Interviewer: The target is the plasmid maintenance system killer protein from Verrucomicrobiae: MIKSFSDTTTEKIFRNQPLTKKELRKFGSLNLQKTLARLDILNLSSEKDLLLTPSYHYHTLHNDRYSIDAESRKSKWRITFQWHDDELQDVALVKIEDTHSN

The starting minibinder is: QHLHVPERKRRIFEPVLESEMRAFRKALAERGVHGREARRKAAAFRAQLIRGFLQNVRARAAAQ

Backbone model:
Amino acid sequence: MIKSFSDTTTEKIFRNQPLTKKELRKFGSLNLQKTLARLDILNLSSEKDLLLTPSYHYHTLHNDRYSIDAESRKSKWRITFQWHDDELQDVALVKIEDTHSN
Amino acid sequence: QHLHVPERKRRIFEPVLESEMRAFRKALAERGVHGREARRKAAAFRAQLIRGFLQNVRARAAAQ
Repeated sequence: MIKSFSDTTTEKIFRNQPLTKKELRKFGSLNLQKTLARLDILNLSSEKDLLLTPSYHYHTLHNDRYSIDAESRKSKWRITFQWHDDELQDVALVKIEDTHSN
Repeated sequence: QHLHVPERKRRIFEPVLESEMRAFRKALAERGVHGREARRKAAAFRAQLIRGFLQNVRARAAAQ
């Protein structure tokens, strides 16, 4: 289950709240319907479920963060998060981000 | 198009569901998962996607 978000825009997307013009420009290439569906799945997922879902490309990042594709492998967009605790049932600090924006 | 009725939202979700299932089946094939095992895993994943969609519809309705 999703326990928290790293930023306001990600939370707005998950809760289907309106985005500002600036937010819409920033996320202009994001497929909102597909990404929302993946956030809904993440909200229902343990690590075991993500490991069994190869199309999401679940993998580690640095600093105990993890990543799945937000919509597809070809998209630049990722959903990143931490596990809330050692039970690996709940995720925290969820963020939709562009991994190409170093 | 207007998203007022659960049935309408279900029709909007169906293209997303099909796209996700195509990607999932392709990823299984790339990993060498075929036949009955692939069908079983795809059915489980499809059920999980549908549950996520229904939970989202309820959460939005409750927030209103």

Designer: All structures and binding changes here are computed predictions, not laboratory measurements.

Interviewer: The first mutant changes binder glutamine 48 to valine, glutamine 55 to leucine and asparagine 56 to tyrosine. What happens?

Designer: The modelled interaction gets much weaker. On the binder's second helix, Gln48 and Asn56 originally hydrogen-bond to target Ser45 and Asp40, while Gln55 grazes Leu44. The mutant cannot be placed reliably, and no single substitution can be blamed.

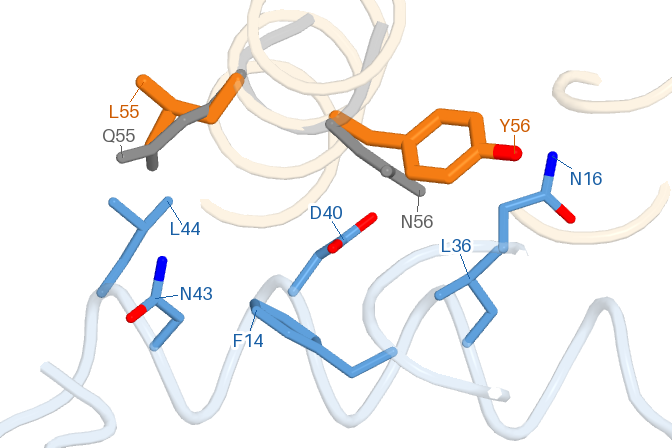
Asparagine 56 to tyrosine and glutamine 55 to leucine on the earlier pose, with old side chains gray, new ones orange, and target residues, including Asp40 and Leu44, blue. Dashes in these pictures mark polar contacts in a single prediction; only those that persist from model to model count as bonds in the text.

Interviewer: What about isoleucine 12 to glutamate, leucine 28 to alanine and arginine 60 to glutamate?

Designer: Again the modelled interaction is far weaker, with no dependable pose. The original side chains touch target Gln33, Pro54 and Leu36, respectively. Added negative charge or lost packing could be responsible.

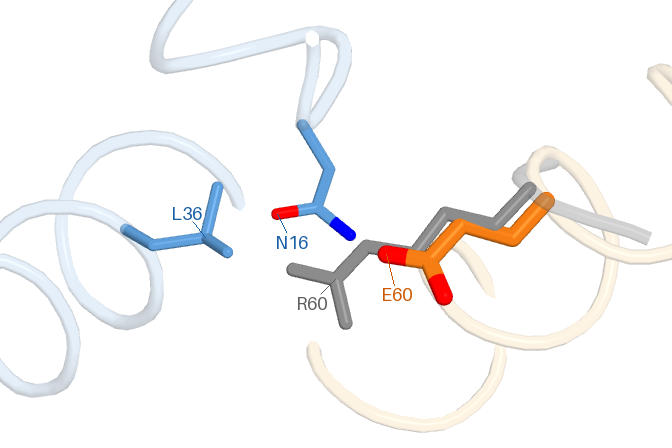
Arginine 60 to glutamate on the earlier pose, beside target Asn16 and Leu36.

Interviewer: And glutamine 48 to phenylalanine?

Designer: The modelled interaction gets much stronger, making this the working design. The ring gives up the hydrogen bond to target Ser45, keeps contact with Ile41 and reaches Asp49. A nonpolar side chain probably suits Ile41 better.

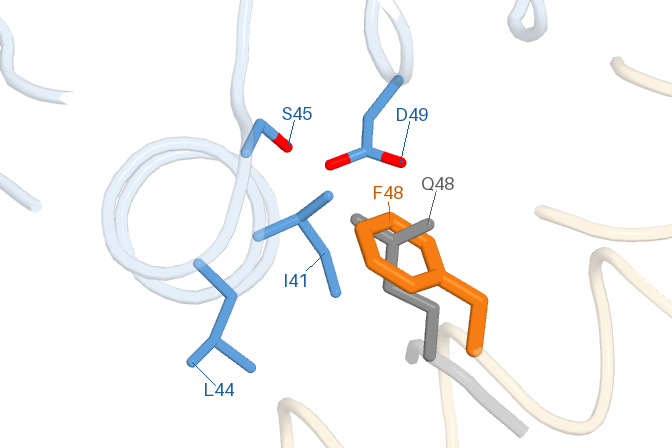
Glutamine 48 to phenylalanine, near target Ile41, Ser45 and Asp49.

Interviewer: Glycine 52 to alanine with glutamine 55 to glutamate?

Designer: The modelled interaction holds steady, and neither is kept. Alanine's methyl group settles against target Ile41 and Leu44, which glycine only brushes, while Glu55 finds no lasting partner.

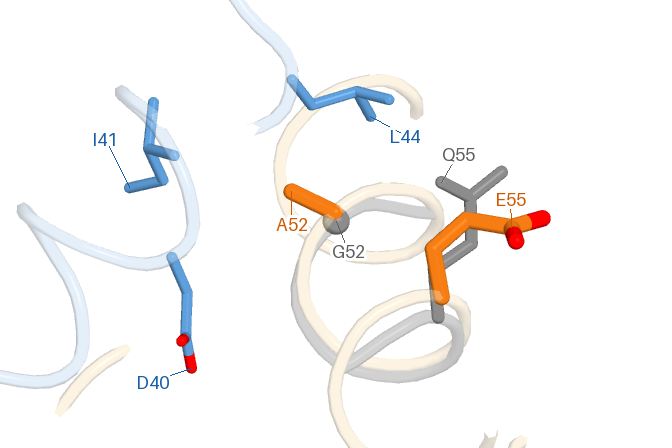
Glycine 52 to alanine and glutamine 55 to glutamate, near target Ile41 and Leu44.

Interviewer: What does phenylalanine 48 to valine do?

Designer: It leaves the modelled interaction about the same, so Phe48 stays. Valine only skims target Ile41 and Leu44, suggesting that nonpolar character matters more here than size. The first mutant's loss therefore probably involves its other substitutions.

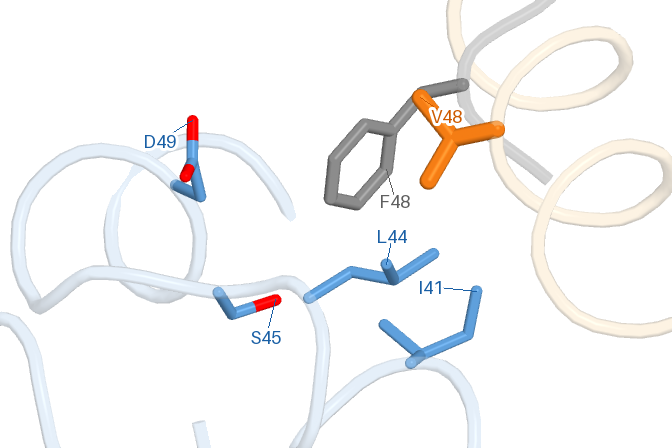
Phenylalanine 48 to valine, beside target Ile41, Leu44 and Asp49.

Interviewer: Suppose we combine glutamate 20 to serine, phenylalanine 48 to threonine and arginine 60 to phenylalanine?

Designer: The modelled interaction weakens sharply, and the pose becomes uncertain. In the working design, Glu20 on the first helix forms a salt bridge with target Arg38, and Arg60 forms one with target Asp40. Neutral replacements can supply neither, and threonine makes position 48 more polar.

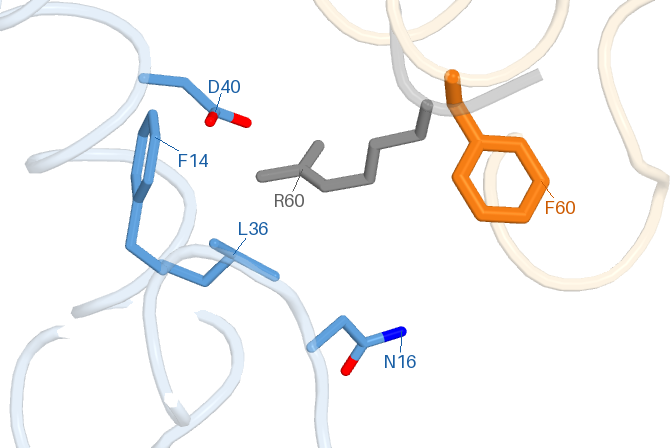
Arginine 60 to phenylalanine on the earlier pose, near target Phe14 and Asp40.

Interviewer: Alanine 42 to glutamate?

Designer: The modelled interaction is essentially unchanged, and alanine stays. Neither side chain at this second-helix position makes steady contact with the target.

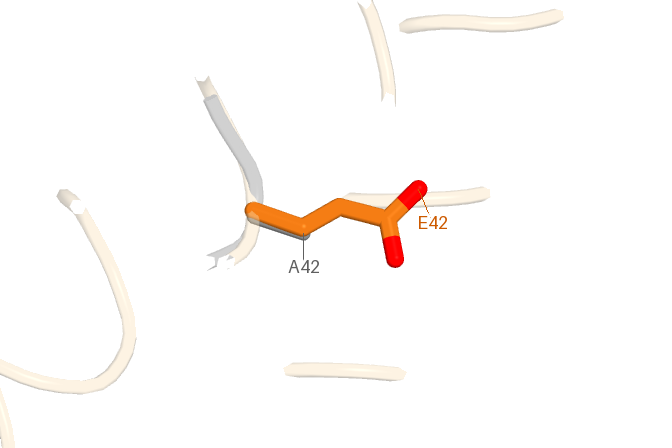
Alanine 42 to glutamate, with no target residue close enough to show.

Interviewer: How about alanine 27 to tyrosine plus arginine 60 to tyrosine?

Designer: That gives a much weaker modelled interaction, with no trustworthy placement. Binder Ala27 nestles against target Pro54 and Ser55, where a ring may not fit. Losing Arg60 also removes the group that bonds to target Asp40 and the Phe14 backbone.

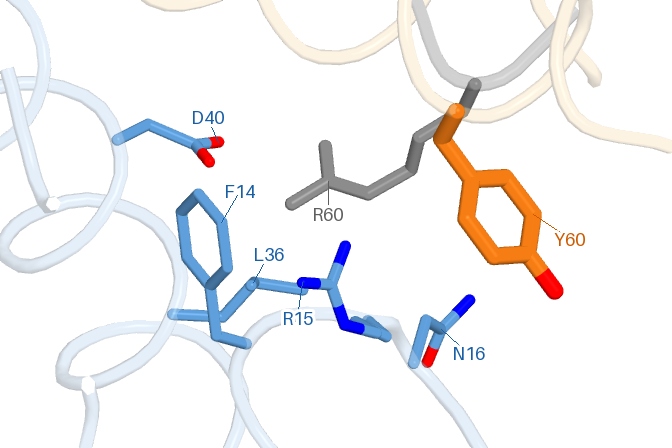
Arginine 60 to tyrosine, near target Phe14, Leu36 and Asp40.

Interviewer: And alanine 27 to leucine, alone?

Designer: The modelled interaction gets far weaker here too. With the pose unresolved, crowding is only an inference, but both bulky replacements suggest little room between the first helix and target Pro54 and Ser55.

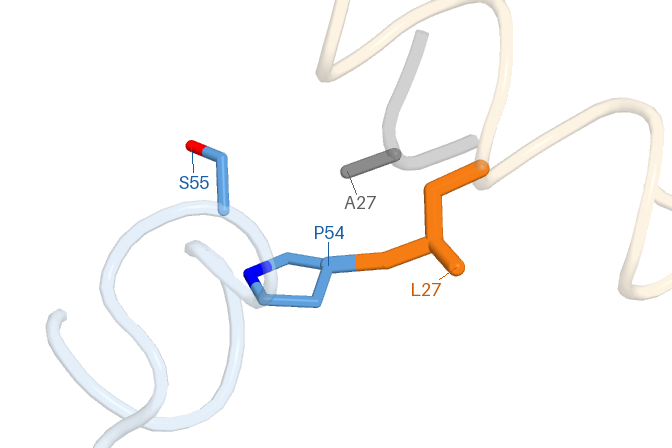
Alanine 27 to leucine, beside target Pro54 and Ser55.

Interviewer: What comes of alanine 23 to aspartate, alanine 42 to glutamine and alanine 59 to arginine?

Designer: A much stronger modelled interaction, so all three enter the working design. Where Ala23 only grazes target Ser55, Asp23 forms salt bridges with Lys34 and Arg38. Unlike alanine, Arg59 reaches the target, pairing with Asp40, resting against Phe14 and hydrogen-bonding to its backbone. Binder Gln42 makes no steady contact. The new charge pairs probably explain the gain, though their shares cannot be separated.

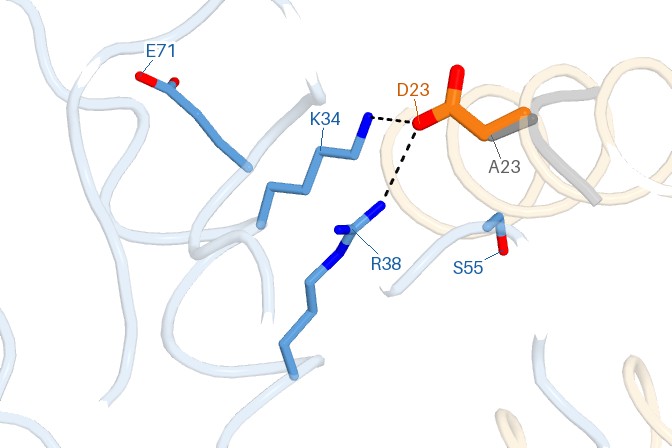
Alanine 23 to aspartate, near target Lys34, Arg38 and Ser55.

Interviewer: Next, glutamate 20 to glutamine, phenylalanine 24 to serine and phenylalanine 45 to tyrosine?

Designer: The modelled interaction becomes much weaker, without a credible pose. Binder Glu20 otherwise pairs with target Lys34 and Arg38, Phe24 covers target Pro54, and Phe45 meets target Thr53 and Tyr56. Charge and aromatic packing change together, so either could matter.

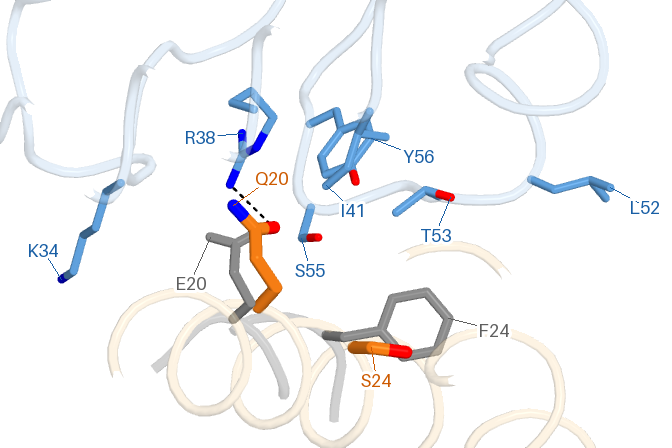
Glutamate 20 to glutamine and phenylalanine 24 to serine, near target Lys34, Arg38 and Thr53.

Interviewer: Asparagine 56 to leucine, arginine 59 to valine and arginine 60 to methionine?

Designer: Together they greatly weaken the modelled interaction, and the binder shifts. Leu56 still touches target Asp40 but cannot hydrogen-bond to it, while Val59 and Met60 lose hold of the target. This patch appears to want polar partners.

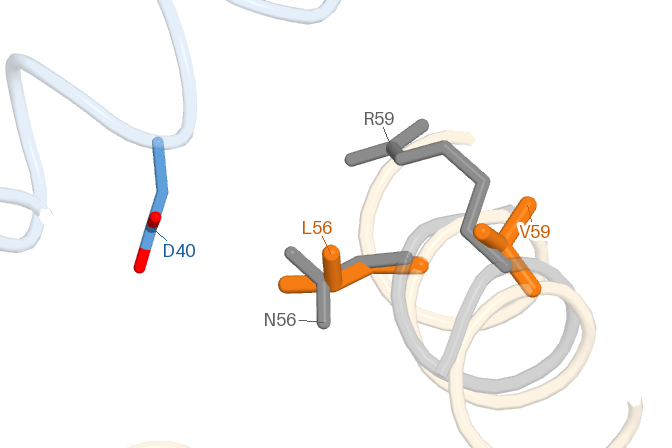
Asparagine 56 to leucine and arginine 59 to valine near target Asp40, with the old binder laid onto the new pose.

Interviewer: What about glutamate 20 to proline with arginine 59 to glutamate?

Designer: The modelled interaction is far weaker, and no reliable arrangement emerges. Both original side chains form salt bridges. Proline may also distort the first helix, and Glu59 would bring negative charge toward target Asp40.

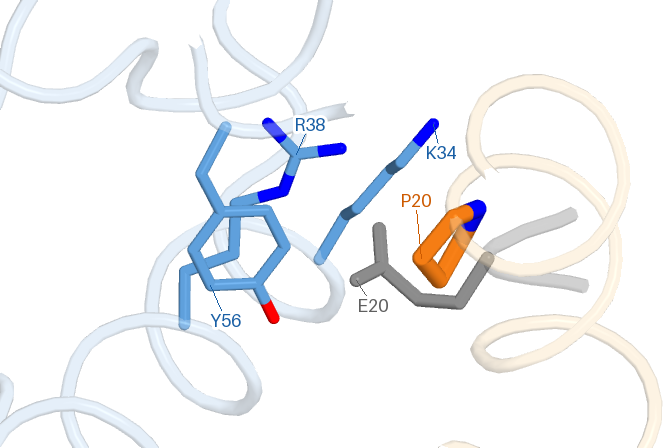
Glutamate 20 to proline on the earlier pose, beside target Lys34, Arg38 and Tyr56.

Interviewer: And glutamate 20 to glutamine by itself?

Designer: That alone makes the modelled interaction much weaker. Glutamine keeps the hydrogen bond to target Tyr56 but loses the salt bridges to Lys34 and Arg38. Binder Ser19 and Asp23 lose their bonds to that patch too. Since the side chain's shape hardly changes, charge looks decisive.

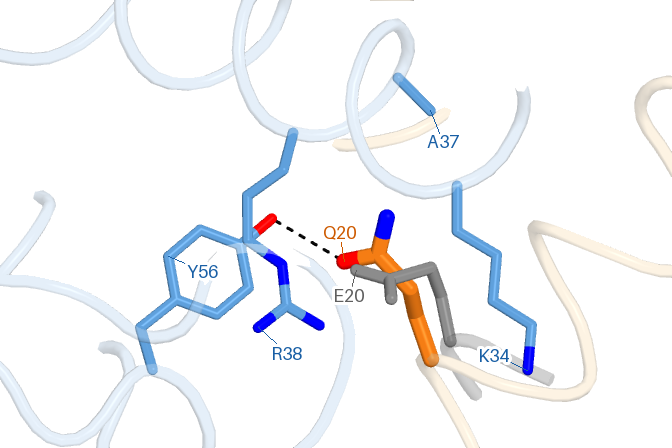
Glutamate 20 to glutamine, near target Lys34, Arg38 and Tyr56.

Interviewer: How does aspartate 23 to asparagine fare with arginine 59 to aspartate?

Designer: The modelled interaction weakens greatly. Asn23 lacks the salt bridges to target Lys34 and Arg38, and Asp59 loses contact with target Phe14 and Asp40. Either loss could contribute.

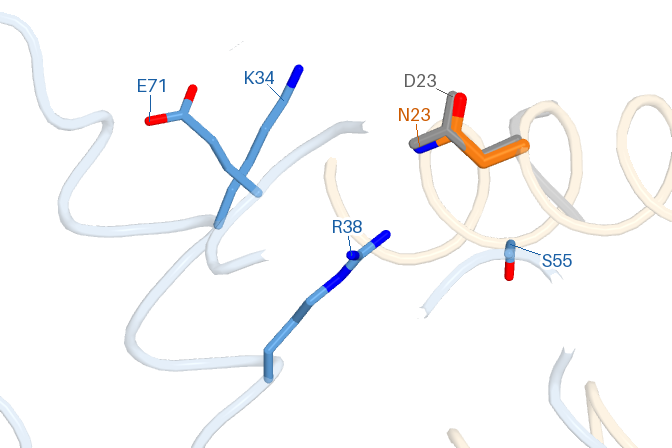
Aspartate 23 to asparagine, near target Lys34, Arg38 and Glu71.

Interviewer: Valine 16 to tyrosine?

Designer: The modelled interaction gets weaker. Valine, on the first helix, lies against target Gln33 and Lys34, whereas tyrosine meets Ala37. Binder Glu20 also loses its bridge to Lys34, so the ring may disturb the neighboring charge pairs.

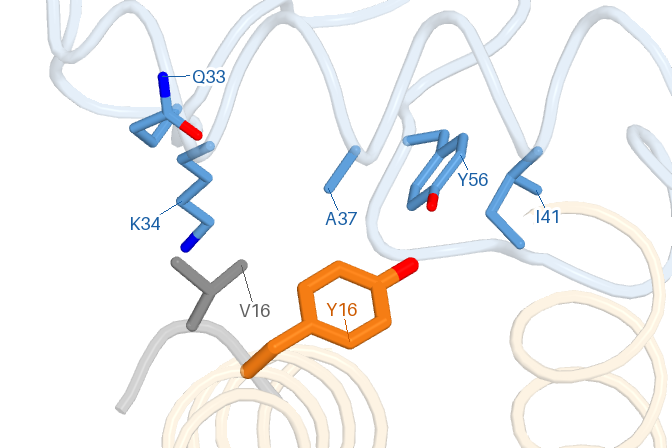
Valine 16 to tyrosine, beside target Gln33, Lys34 and Ala37.

Interviewer: What happens with aspartate 23 to tyrosine?

Designer: The modelled interaction turns much weaker. Tyrosine touches target Ser72 but gives up the salt bridges to Lys34 and Arg38, and binder Ser19 and Glu20 lose their bonds to Lys34. This supports a preference for negative charge here, though bulk may also hurt.

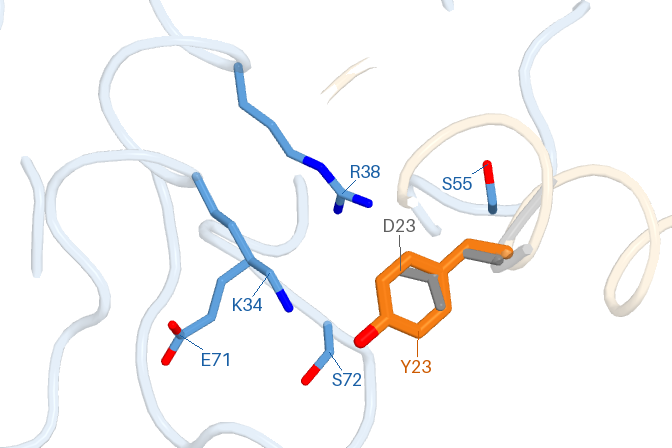
Aspartate 23 to tyrosine, near target Lys34, Arg38 and Ser72.

Interviewer: And glutamine 55 to alanine with arginine 60 to serine?

Designer: The modelled interaction gets stronger, and both join the working design. Ser60 hydrogen-bonds to target Asn16, which arginine merely leans on, while Ala55 gives up contacts with target Asn43 and Leu44. Those changes do not clearly explain the gain. Arg60 may be dispensable now that binder Arg59 engages target Asp40.

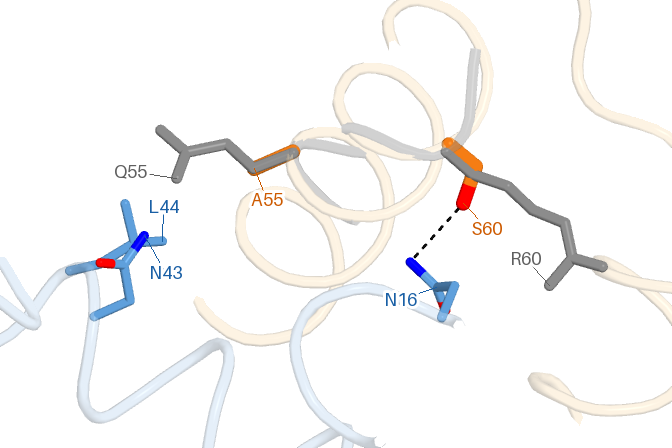
Arginine 60 to serine and glutamine 55 to alanine, near target Asn16, Asn43 and Leu44.

Interviewer: Which design comes out best overall?

Designer: This working design, whose modelled interaction is much stronger than the starting one: QHLHVPERKRRIFEPVLESEMRDFRKALAERGVHGREARRKQAAFRAFLIRGFLANVRRSAAAQ

It carries Asp23, Gln42, Phe48, Ala55, Arg59 and Ser60, and its interface is predicted with confidence.

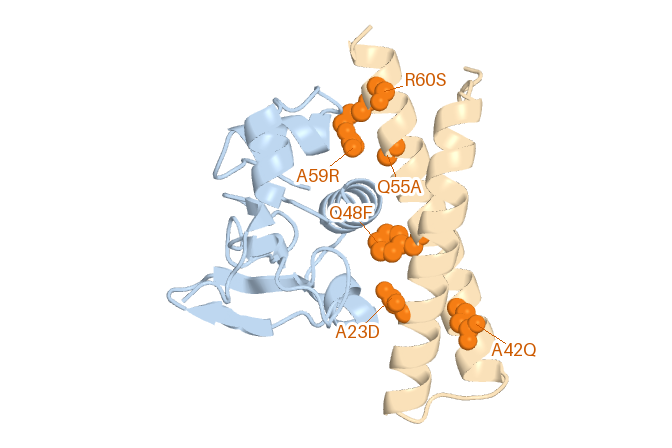
The whole final complex, with the target pale blue, the binder pale orange and side chains that differ from the start as orange spheres.

Interviewer: So what does this target want from a binder?

Designer: The predictions favor matched charges around a nonpolar center. On the binder's first helix, that means acidic residues at 20 and 23 facing target Lys34 and Arg38, a compact valine at 16, and a small alanine at 27 against target Pro54 and Ser55. Binder Phe24 and Phe45 add packing near there, though neither is tested alone.

On the second helix, they favor a nonpolar residue at 48 beside target Ile41, then Asn56, Arg59 and Ser60 as polar partners for target Asp40, Asn16 and the Phe14 backbone. They argue against removing the acidic charges, adding bulk at 16 or 27, or making positions 56, 59 and 60 hydrophobic together.